# Side-chain changes in a minibinder for a transcription antitermination protein

The starting design was a helical minibinder of 78 residues, modelled against a transcription antitermination protein from Halobacteriales. All structures and effects on binding described here were predicted by computation, not measured in a laboratory.

Target sequence: MNAADFLDGIRQEQQTELSRLGSSKSLYADTEGEMEEDAVLAAVADVFYHADSIFEDWADDADGAAADLLADAADLAGEQYGTVAGELDDHEPGDPSPLAEYLQGLDTDPERVAGVLGWALVVDNKIGQAVGFFVGQASPGTASTFRDVRGTVESLVDDAPDVLVDVCDSSDDEELAHDAAVGTVQAAYDDYFDTLEDLGVNPKPVC

Starting binder sequence: GAEEVRRDMMAFFDNLALQFELLAKKYPDKKPDFDRQKEQVKILYRKGYQDLEALNELRRAIEAADVPAASAVLKRIL

Modelled complex:
């Protein structure tokens, strides 16, 4: 298994899904049609809140390079939750999303490290749209905050494939990792699609 | 850097284009105007236009659902 080829393969296979998850309609879906500053902040805070809990539990169960990456991902998610929720007066986290529920079903270190990669790919795209949203608001400091948040998430995209090389000992492990990364992106995309249909909005991006 | 600015502006234009799409649904009597303005924003998206002052004027016109104000800004920057 080659780390760069694994990442490139996921991006290519999931290109449409990841592109749509970075569109303005993704943010519309995540806020259930209430594209306002507090709703955007709350939606992003929830993403980090649930990831923090999941990655912490995984890190406690893992060994070696997998445990190190999962602990770093948990620390990142907890720190960025605090950063985003700090922009809100009184945030109460919502229920786990379909993305979070999918991640909770992953069991092995190859699946869980690949789940972190899939999560980071999804979140990188969603945060990119959040930056654009706050550029257009009277909150330039918040746009800068989201640029910094995005940069930390991109570090997981960079690091997770190398850890997968270490934790995948067989072609079966590589297949589990592939299916978990794809399944993670698909869980987020299915939620995007279903939410937009429920809101009466065409899932095809405007741009 | 310059690449980050371009990514941010493309996301901003995507948001503006969506706002015109939503306005077209909300105000059927103005739908031809908002659909045209949506397509004009997509041209700016493809060109990578970066003047935030003009784009904030456009955002304010969208908030007001003000077809003439949006047209004036778009005519100036296209």
């Amino acid at each position: 298994m080659n780390a760069a080829d694994f990442l490139d393969g996921i991006r290519q296979e999931q290109q449409t899904e990841l592109s749509r998850l970075g569109s303005s309609k993704s943010l519309y879906a995540d806020t259930e049609g209430e594209m306002e500053e507090d709703a955007v902040l709350a939606a992003v805070a929830d993403v980090f809140y649930h990831a923090d809990s999941i990655f912490e539990d995984w890190a406690d169960d893992a060994d070696g390079a997998a445990a190190d990456l999962l602990a770093d991902a948990a620390d990142l998610a907890g720190e960025q939750y605090g950063t985003v929720a700090g922009e809100l007066d009184d945030h109460e986290p919502g229920d786990p999303s379909p993305l979070a529920e999918y991640l909770q079903g992953l069991d092995t270190d190859p699946e869980r490290v690949a789940g972190v990669l899939g999560w980071a790919l999804v979140v990188d795209n969603k945060i990119g749209q959040a930056v654009g949203f706050f550029v257009g608001q009277a909150s330039p400091g918040t746009a800068s905050t989201f640029r910094d948040v995005r940069g930390t998430v991109e570090s997981l995209v960079d690091d997770a494939p190398d850890v997968l090389v270490d934790v995948c000992d067989s072609s079966d492990d590589e297949e589990l990792a592939h299916d978990a990364a794809v399944g993670t992106v698909q869980a987020a995309y299915d939620d995007y699609f279903d939410t937009l249909e429920d809101l009466g909005v065409n899932p095809k991006p405007v741009c | 850097g310059a690449e980050e600015v371009r990514r941010d502006m493309m996301a901003f234009f995507d948001n503006l284009a969506l706002q015109f799409e939503l306005l077209a649904k909300k105000y059927p009597d103005k739908k031809p105007d908002f659909d045209r303005q949506k397509e004009q924003v997509k041209i700016l998206y493809r060109k990578g236009y970066q003047d935030l002052e003009a784009l904030n004027e456009l955002r304010r016109a969208i908030e007001a659902a003000d077809v003439p104000a949006a047209s004036a800004v778009l005519k100036r920057i296209l």

The binder's first helix supplied most of the interface. At one end, its Arg7 and Asp8 formed salt bridges with target Glu154 and Arg147, respectively. Binder Ala11 lay against target Gln129, binder Phe12 covered target Gly132 and Gly136, and binder Asp14 hydrogen-bonded to target Ser24. Farther along, the binder's Leu18 and Leu22 met target Tyr28, and its Glu21 paired with target Lys25.

Residues from the first and second helices gathered around the target's terminal Val206 and Cys207. From the third helix, binder Arg59 reached the backbone of target Gly136.

## Variant 1: Positions 56, 57 and 63

Changing binder asparagine 56 to histidine, glutamate 57 to glutamine and glutamate 63 to aspartate was predicted to be advantageous. On the third helix, Asn56 had only grazed the target, whereas His56 hydrogen-bonded to the backbone of target Val135 and rested against target Gly136 and Ala138. Binder Phe12 also reached target Val135, although binder Arg59 lost its contacts.

The larger histidine ring plausibly closed a gap, since positions 57 and 63 made no lasting contact, but its contribution was not isolated. All three changes were carried forward in the best design so far.

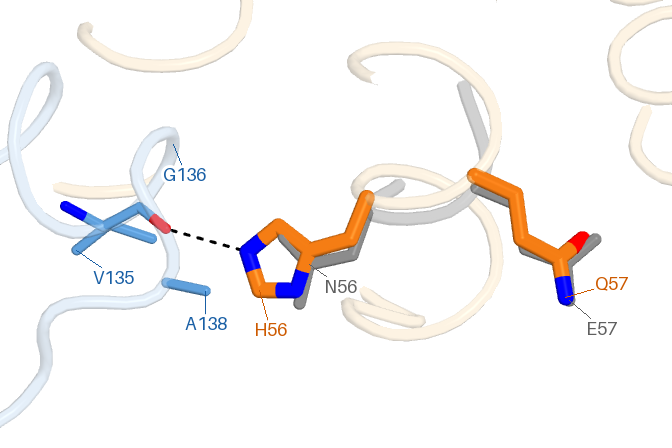
Binder asparagine 56 to histidine and glutamate 57 to glutamine, with old side chains gray, new ones orange, and target Val135, Gly136 and Ala138 blue. These views use one predicted model apiece and draw its polar contacts as dashes; the text follows the consensus of the predictions, so the two can differ.

## Variant 2: Positions 42 and 56

Changing lysine 42 to phenylalanine and histidine 56 to serine gave a large predicted loss against the best design so far. Binder Ser56 kept none of the histidine's contacts. On the second helix, Phe42 touched target Cys207 but could not replace the lysine's hydrogen bond to the backbone of target Val206. Either missing backbone bond could have contributed.

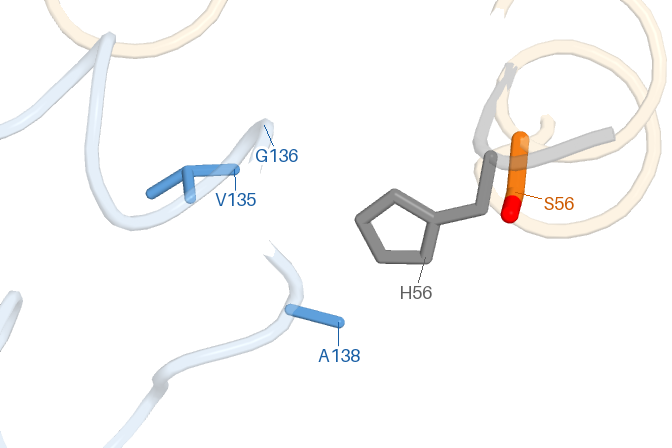
Binder histidine 56 to serine, beside target Val135, Gly136 and Ala138.

## Variant 3: Positions 15 and 17

Two first-helix changes, asparagine 15 to histidine and alanine 17 to leucine, were predicted to be strongly damaging. Binder His15 turned glancing contacts into closer ones with target Ser24, Gln129 and Phe133, including hydrogen bonds to the glutamine. Binder Leu17 stayed against target Val206, but binder Asp14 and Lys38 lost their contacts with the target's tail. The added bulk may have disturbed the surrounding fit.

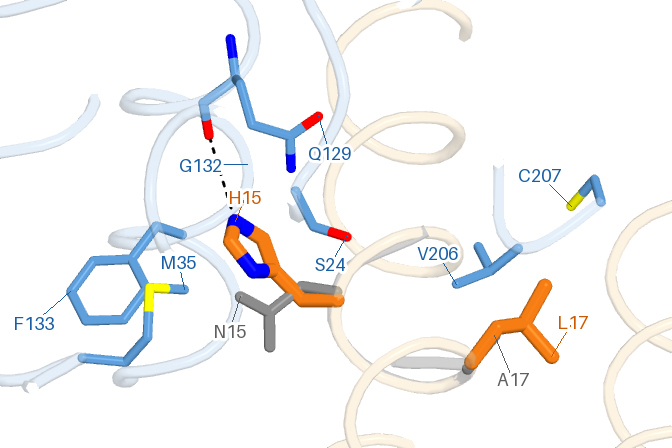
Binder asparagine 15 to histidine and alanine 17 to leucine, with target residues including Ser24, Gln129, Phe133 and Val206.

## Variant 4: Positions 1, 10 and 60

A predicted loss followed from changing glycine 1 to serine, methionine 10 to lysine and arginine 60 to glutamate. None of these positions held a steady target contact before or after. Elsewhere, binder Leu18 and Tyr45 parted from target Tyr28 and Cys207, while binder Leu52 reached target Val135. These indirect shifts did not identify a cause.

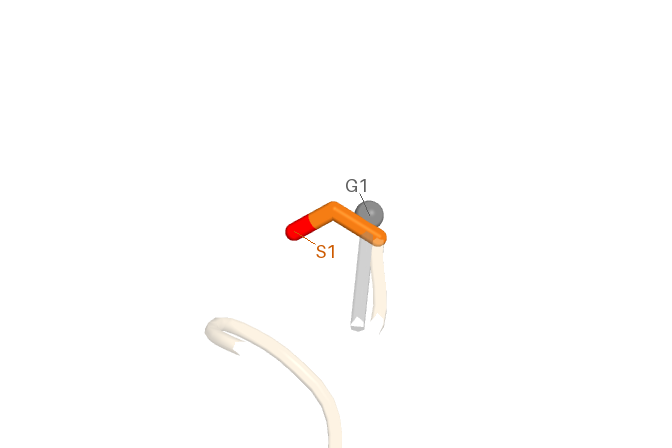
Binder glycine 1 to serine, with no target residue near enough to draw.

## Variant 5: Positions 9 and 47

Changing methionine 9 to leucine and lysine 47 to alanine was predicted to be tolerated. These sites, on the first and second helices, made no lasting target contact in either form, consistent with the neutral result. Neither change was kept.

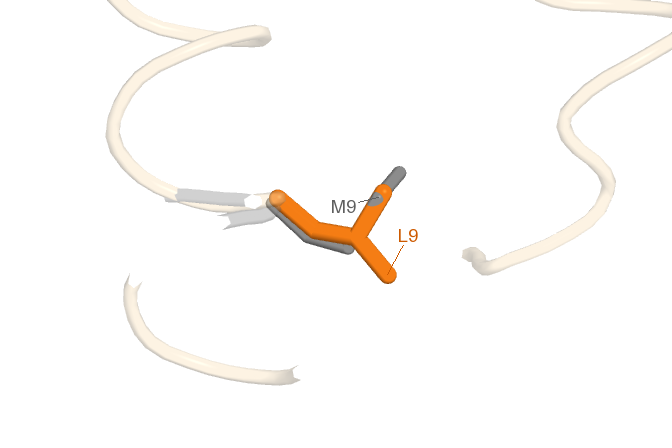
Binder methionine 9 to leucine, with no target residue in range.

## Variant 6: Positions 1, 5 and 70

Predicted binding was essentially unchanged by glycine 1 to serine, valine 5 to isoleucine and alanine 70 to threonine. Located at the binder's amino terminus and on its first and fourth helices, these residues did not steadily engage the target before or after. Variant 1 remained the best design so far.

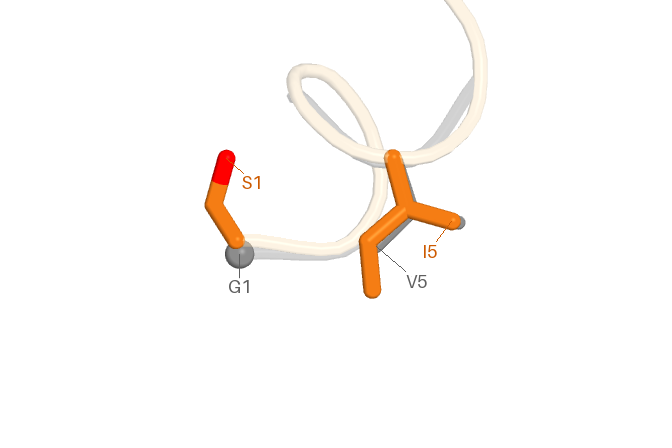
Binder glycine 1 to serine and valine 5 to isoleucine, with no target residue close enough to show.

## Variant 7: Positions 11 and 12

Changing alanine 11 to isoleucine and phenylalanine 12 to valine produced a large predicted loss. Binder Val12 still met target Val135 and Gly136, but target Gly132 now touched binder Ile11 instead, and binder Asp8 separated from target Val131.

Glycines leave a flat patch on a helix that an aromatic ring can cover, and valine probably covered it less well. Both new residues also branch near the backbone, which may have suited the first helix poorly.

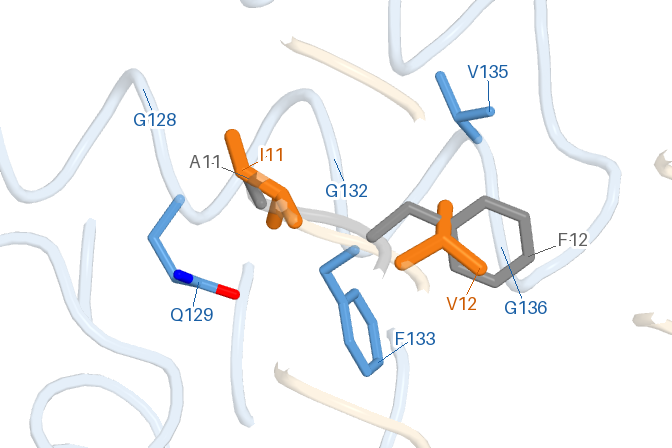
Binder alanine 11 to isoleucine and phenylalanine 12 to valine, with target residues including Gln129, Gly132, Val135 and Gly136.

## Variant 8: Positions 14 and 56

Aspartate 14 to glutamate, combined with histidine 56 to asparagine, was predicted to be severely damaging. Binder Glu14 kept the backbone-mediated bonds with target Ser24 but lost the bond between the two side chains, suggesting that the longer acid fitted less precisely. Binder Asn56 gave up the bond to target Val135 and only brushed target Gly136. The two effects could not be separated.

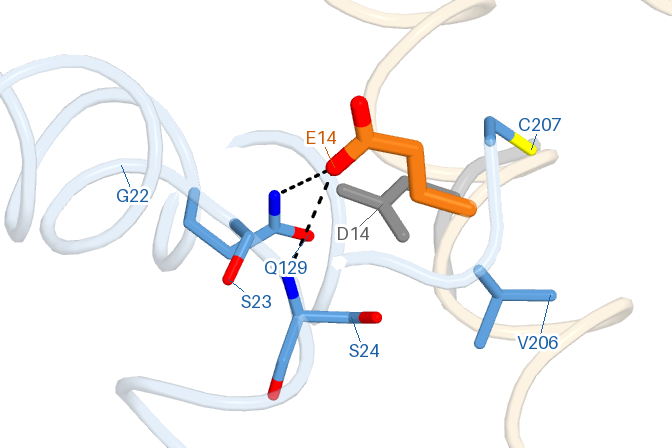
Binder aspartate 14 to glutamate, with target residues including Ser23, Ser24, Gln129 and Cys207.

## Variant 9: Positions 18 and 38

Changing leucine 18 to isoleucine and lysine 38 to glutamine led to a predicted loss. Binder Ile18 retained the leucine's target partners, Ser24, Lys25, Tyr28 and Val206, and added Met35. On the second helix, Gln38 still touched target Val206. Binder Tyr45 lost contact with target Cys207, but the contacts otherwise offered little explanation.

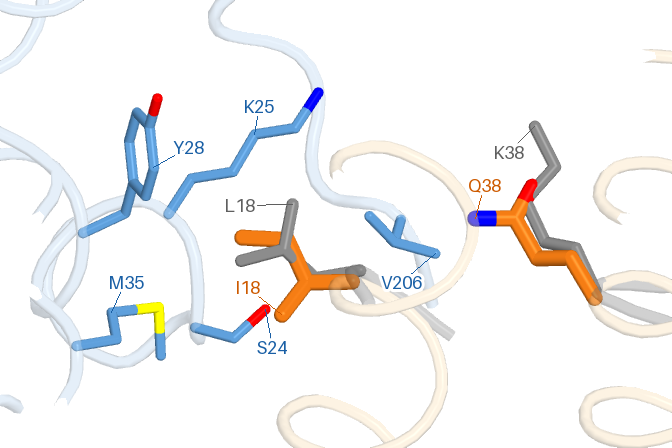
Binder leucine 18 to isoleucine and lysine 38 to glutamine, among target Ser24, Lys25, Tyr28, Met35 and Val206.

## Variant 10: Positions 7 and 17

The predicted loss was large when arginine 7 to phenylalanine accompanied alanine 17 to arginine. Binder Phe7 lay against target Gly128 and Arg150, removing a close approach of like charges but also the salt bridge to target Glu154.

Binder Arg17 still met target Val206, while binder Asp14 and Lys38 lost contact with the target's tail. The same contacts had disappeared in variant 3, suggesting crowding at position 17.

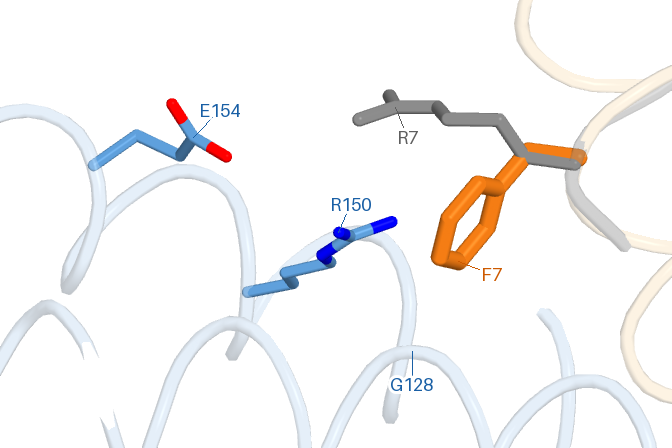
Binder arginine 7 to phenylalanine, beside target Gly128, Arg150 and Glu154.

## Variant 11: Positions 18, 25 and 56

Changing binder leucine 18 to lysine, lysine 25 to serine and histidine 56 to lysine was predicted to be highly damaging. The binder could not be placed reliably, so its new contacts were unknown. The changes put at risk the bonds from binder Lys25 and His56 to the backbones of target Gly200 and Val135. A positive charge at position 18 may also have been ill suited to a largely nonpolar site beside target Lys25.

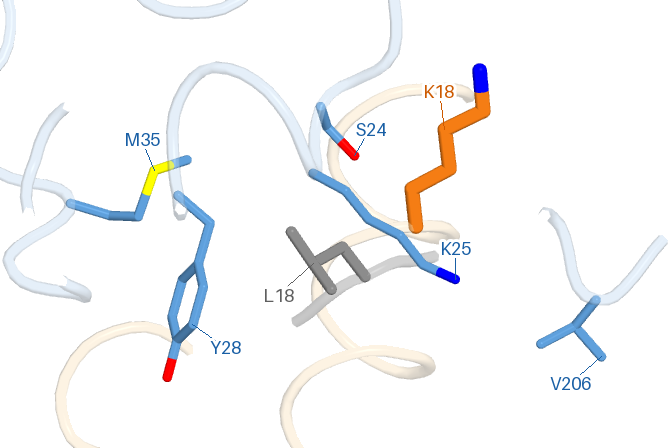
Binder leucine 18 to lysine, with target Ser24, Lys25, Tyr28, Met35 and Val206.

## Variant 12: Positions 17 and 22

Alanine 17 to leucine and leucine 22 to tyrosine together caused a large predicted loss. Binder Tyr22 did not maintain the leucine's contact with target Tyr28. Binder Leu17 remained against target Val206, but that valine lost its contact with binder Lys38 and its hydrogen bond with binder Lys42. Crowding near the target's tail was again a possible contributor.

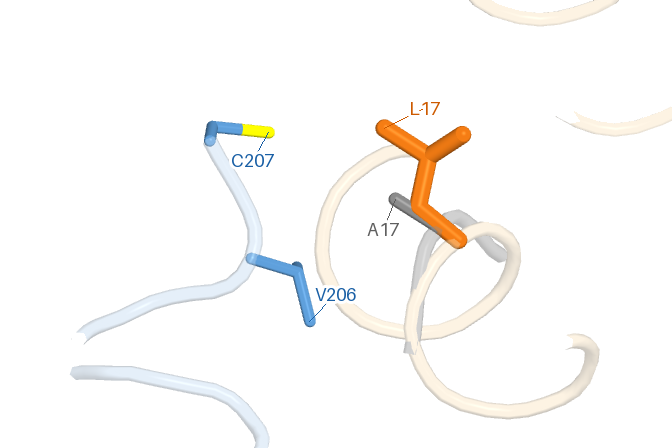
Binder alanine 17 to leucine, beside target Val206 and Cys207.

## Variant 13: Positions 12 and 38

Changing phenylalanine 12 to tyrosine and lysine 38 to phenylalanine was predicted to be strongly damaging. Binder Tyr12 no longer covered target Gly132, perhaps because its hydroxyl shifted the ring. Binder Phe38 touched target Cys207 as well as Val206, but binder Asp14 fitted less closely against target Ser24 and Cys207, and binder Lys42 lost its hydrogen bond. Either change could have been responsible.

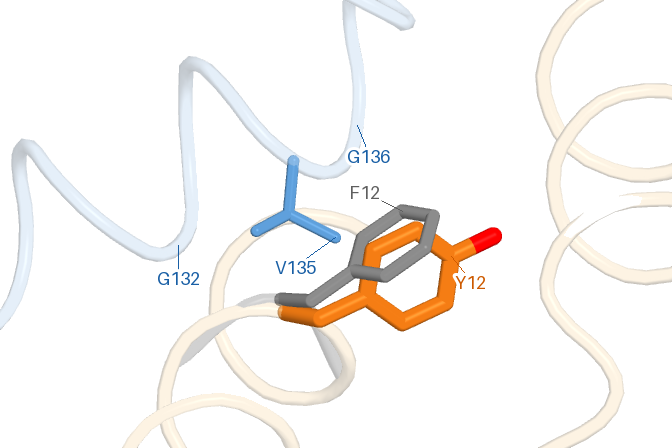
Binder phenylalanine 12 to tyrosine, with target Gly132, Val135 and Gly136.

## Variant 14: Positions 14 and 22

A large predicted loss came with aspartate 14 to glutamate and leucine 22 to isoleucine. Binder Ile22 preserved the contact with target Tyr28. Binder Glu14 gained a hydrogen bond to target Gln129, but its side chain no longer bonded to target Ser24. Together with variant 8, this suggested that the serine site favored the shorter acid, although glutamate was never tested alone.

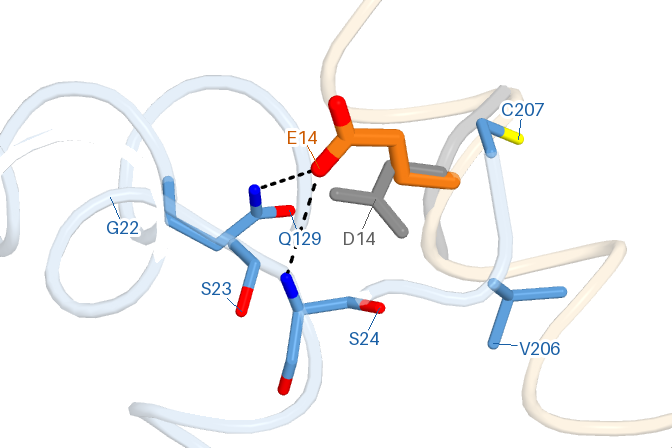
Binder aspartate 14 to glutamate, near target residues including Ser24, Gln129 and Cys207.

## Variant 15: Positions 11, 12 and 25

Changing binder alanine 11 to leucine, phenylalanine 12 to methionine and lysine 25 to alanine was predicted to be damaging. Binder Leu11 added a contact with target Gly128, but binder Met12 missed target Gly132, as valine and tyrosine had. Binder Ala25 could not supply the hydrogen bond to target Gly200. The lost interactions may have outweighed the new one.

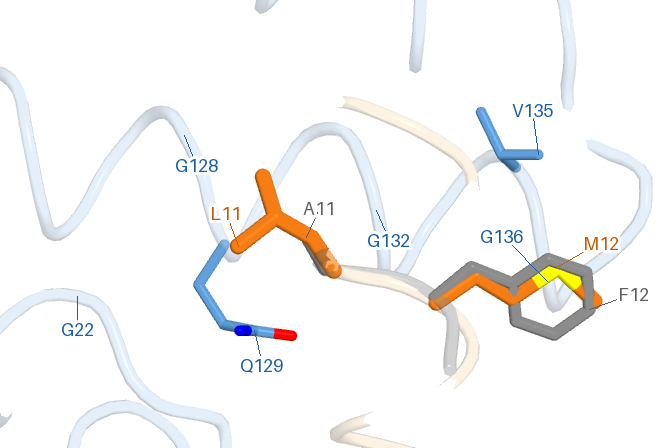
Binder alanine 11 to leucine and phenylalanine 12 to methionine, with target residues including Gly128, Gln129, Gly132 and Gly136.

## Variant 16: Positions 10 and 13

Changing methionine 10 to lysine and phenylalanine 13 to methionine gave a predicted gain. On the first helix, position 10 still made no steady contact, and Met13 only grazed target Cys207, as Phe13 had. Binder Arg59 recovered its bond to the backbone of target Gly136, but it had also done so in variants 3 and 8, so the contacts did not explain the gain. Both changes were carried into the best design so far.

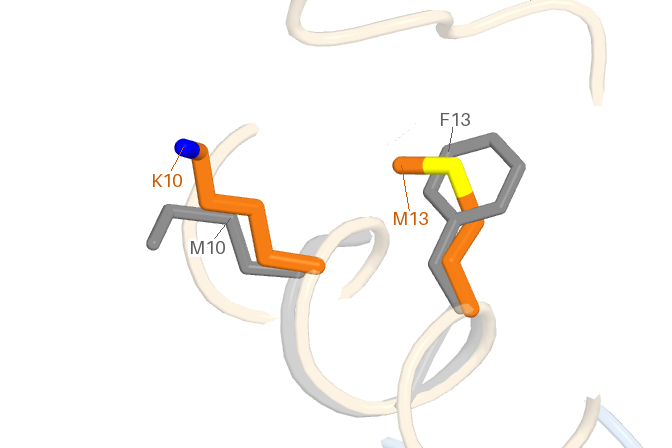
Binder methionine 10 to lysine and phenylalanine 13 to methionine, with no target residue near enough to draw.

## Variant 17: Positions 7 and 8

Arginine 7 to glutamine with aspartate 8 to glutamate was predicted to be tolerated, performing about as well as variant 16. Binder Gln7 lost the salt bridge to target Glu154 but no longer placed a positive charge beside target Arg150, effects that may have offset each other. Binder Glu8 preserved the salt bridge to target Arg147 and the contact with target Val131. The changes were not kept.

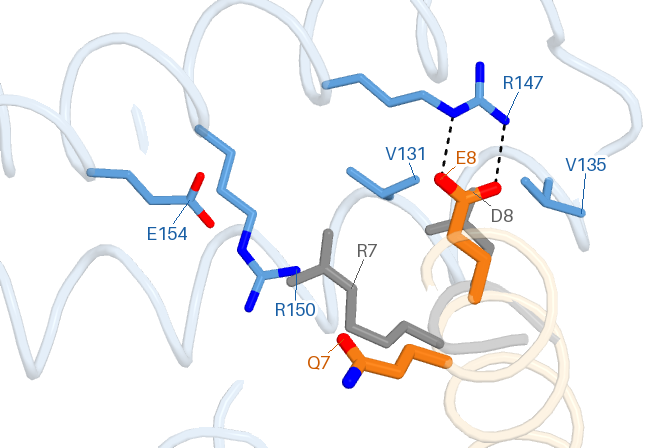
Binder arginine 7 to glutamine and aspartate 8 to glutamate, with target residues including Val131, Arg147, Arg150 and Glu154.

## The final design

Variant 16 was the best overall, with a confidently modelled interface and a large predicted gain over the start. It combined methionine 10 to lysine, phenylalanine 13 to methionine, asparagine 56 to histidine, glutamate 57 to glutamine and glutamate 63 to aspartate.

Final binder sequence: GAEEVRRDMKAFMDNLALQFELLAKKYPDKKPDFDRQKEQVKILYRKGYQDLEALHQLRRAIDAADVPAASAVLKRIL

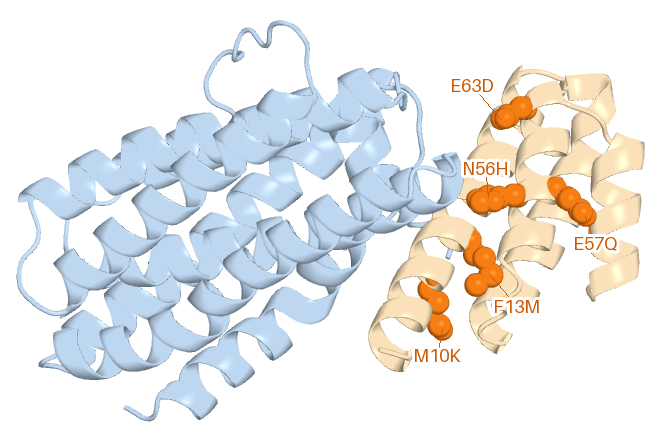
The final complex, with the target pale blue, the binder pale orange and side chains that differ from the start shown as orange spheres.

## What the target wants from a binder

Because every variant combined changes, the preferences of single positions remain inferences. The predictions favored a closely fitted first helix, with binder Phe12 over the target's glycine-containing helix face, the short acid Asp14 bonded to target Ser24, and leucines at 18 and 22 against target Tyr28. They also favored keeping small alanines at 11 and 17. Designs with either acid at position 8 paired with target Arg147, while the salt bridge from binder Arg7 appeared dispensable.

Around that helix, the favored designs placed binder His56 against the backbone of target Val135 and kept binder Lys25, Lys38, Lys42 and Tyr45 along the target's terminal loop. The predictions argued against combinations that added bulk near target Val206, lengthened binder Asp14, replaced binder Phe12 or His56, or put a charge at position 18. New contacts often accompanied a predicted loss when established ones disappeared around them.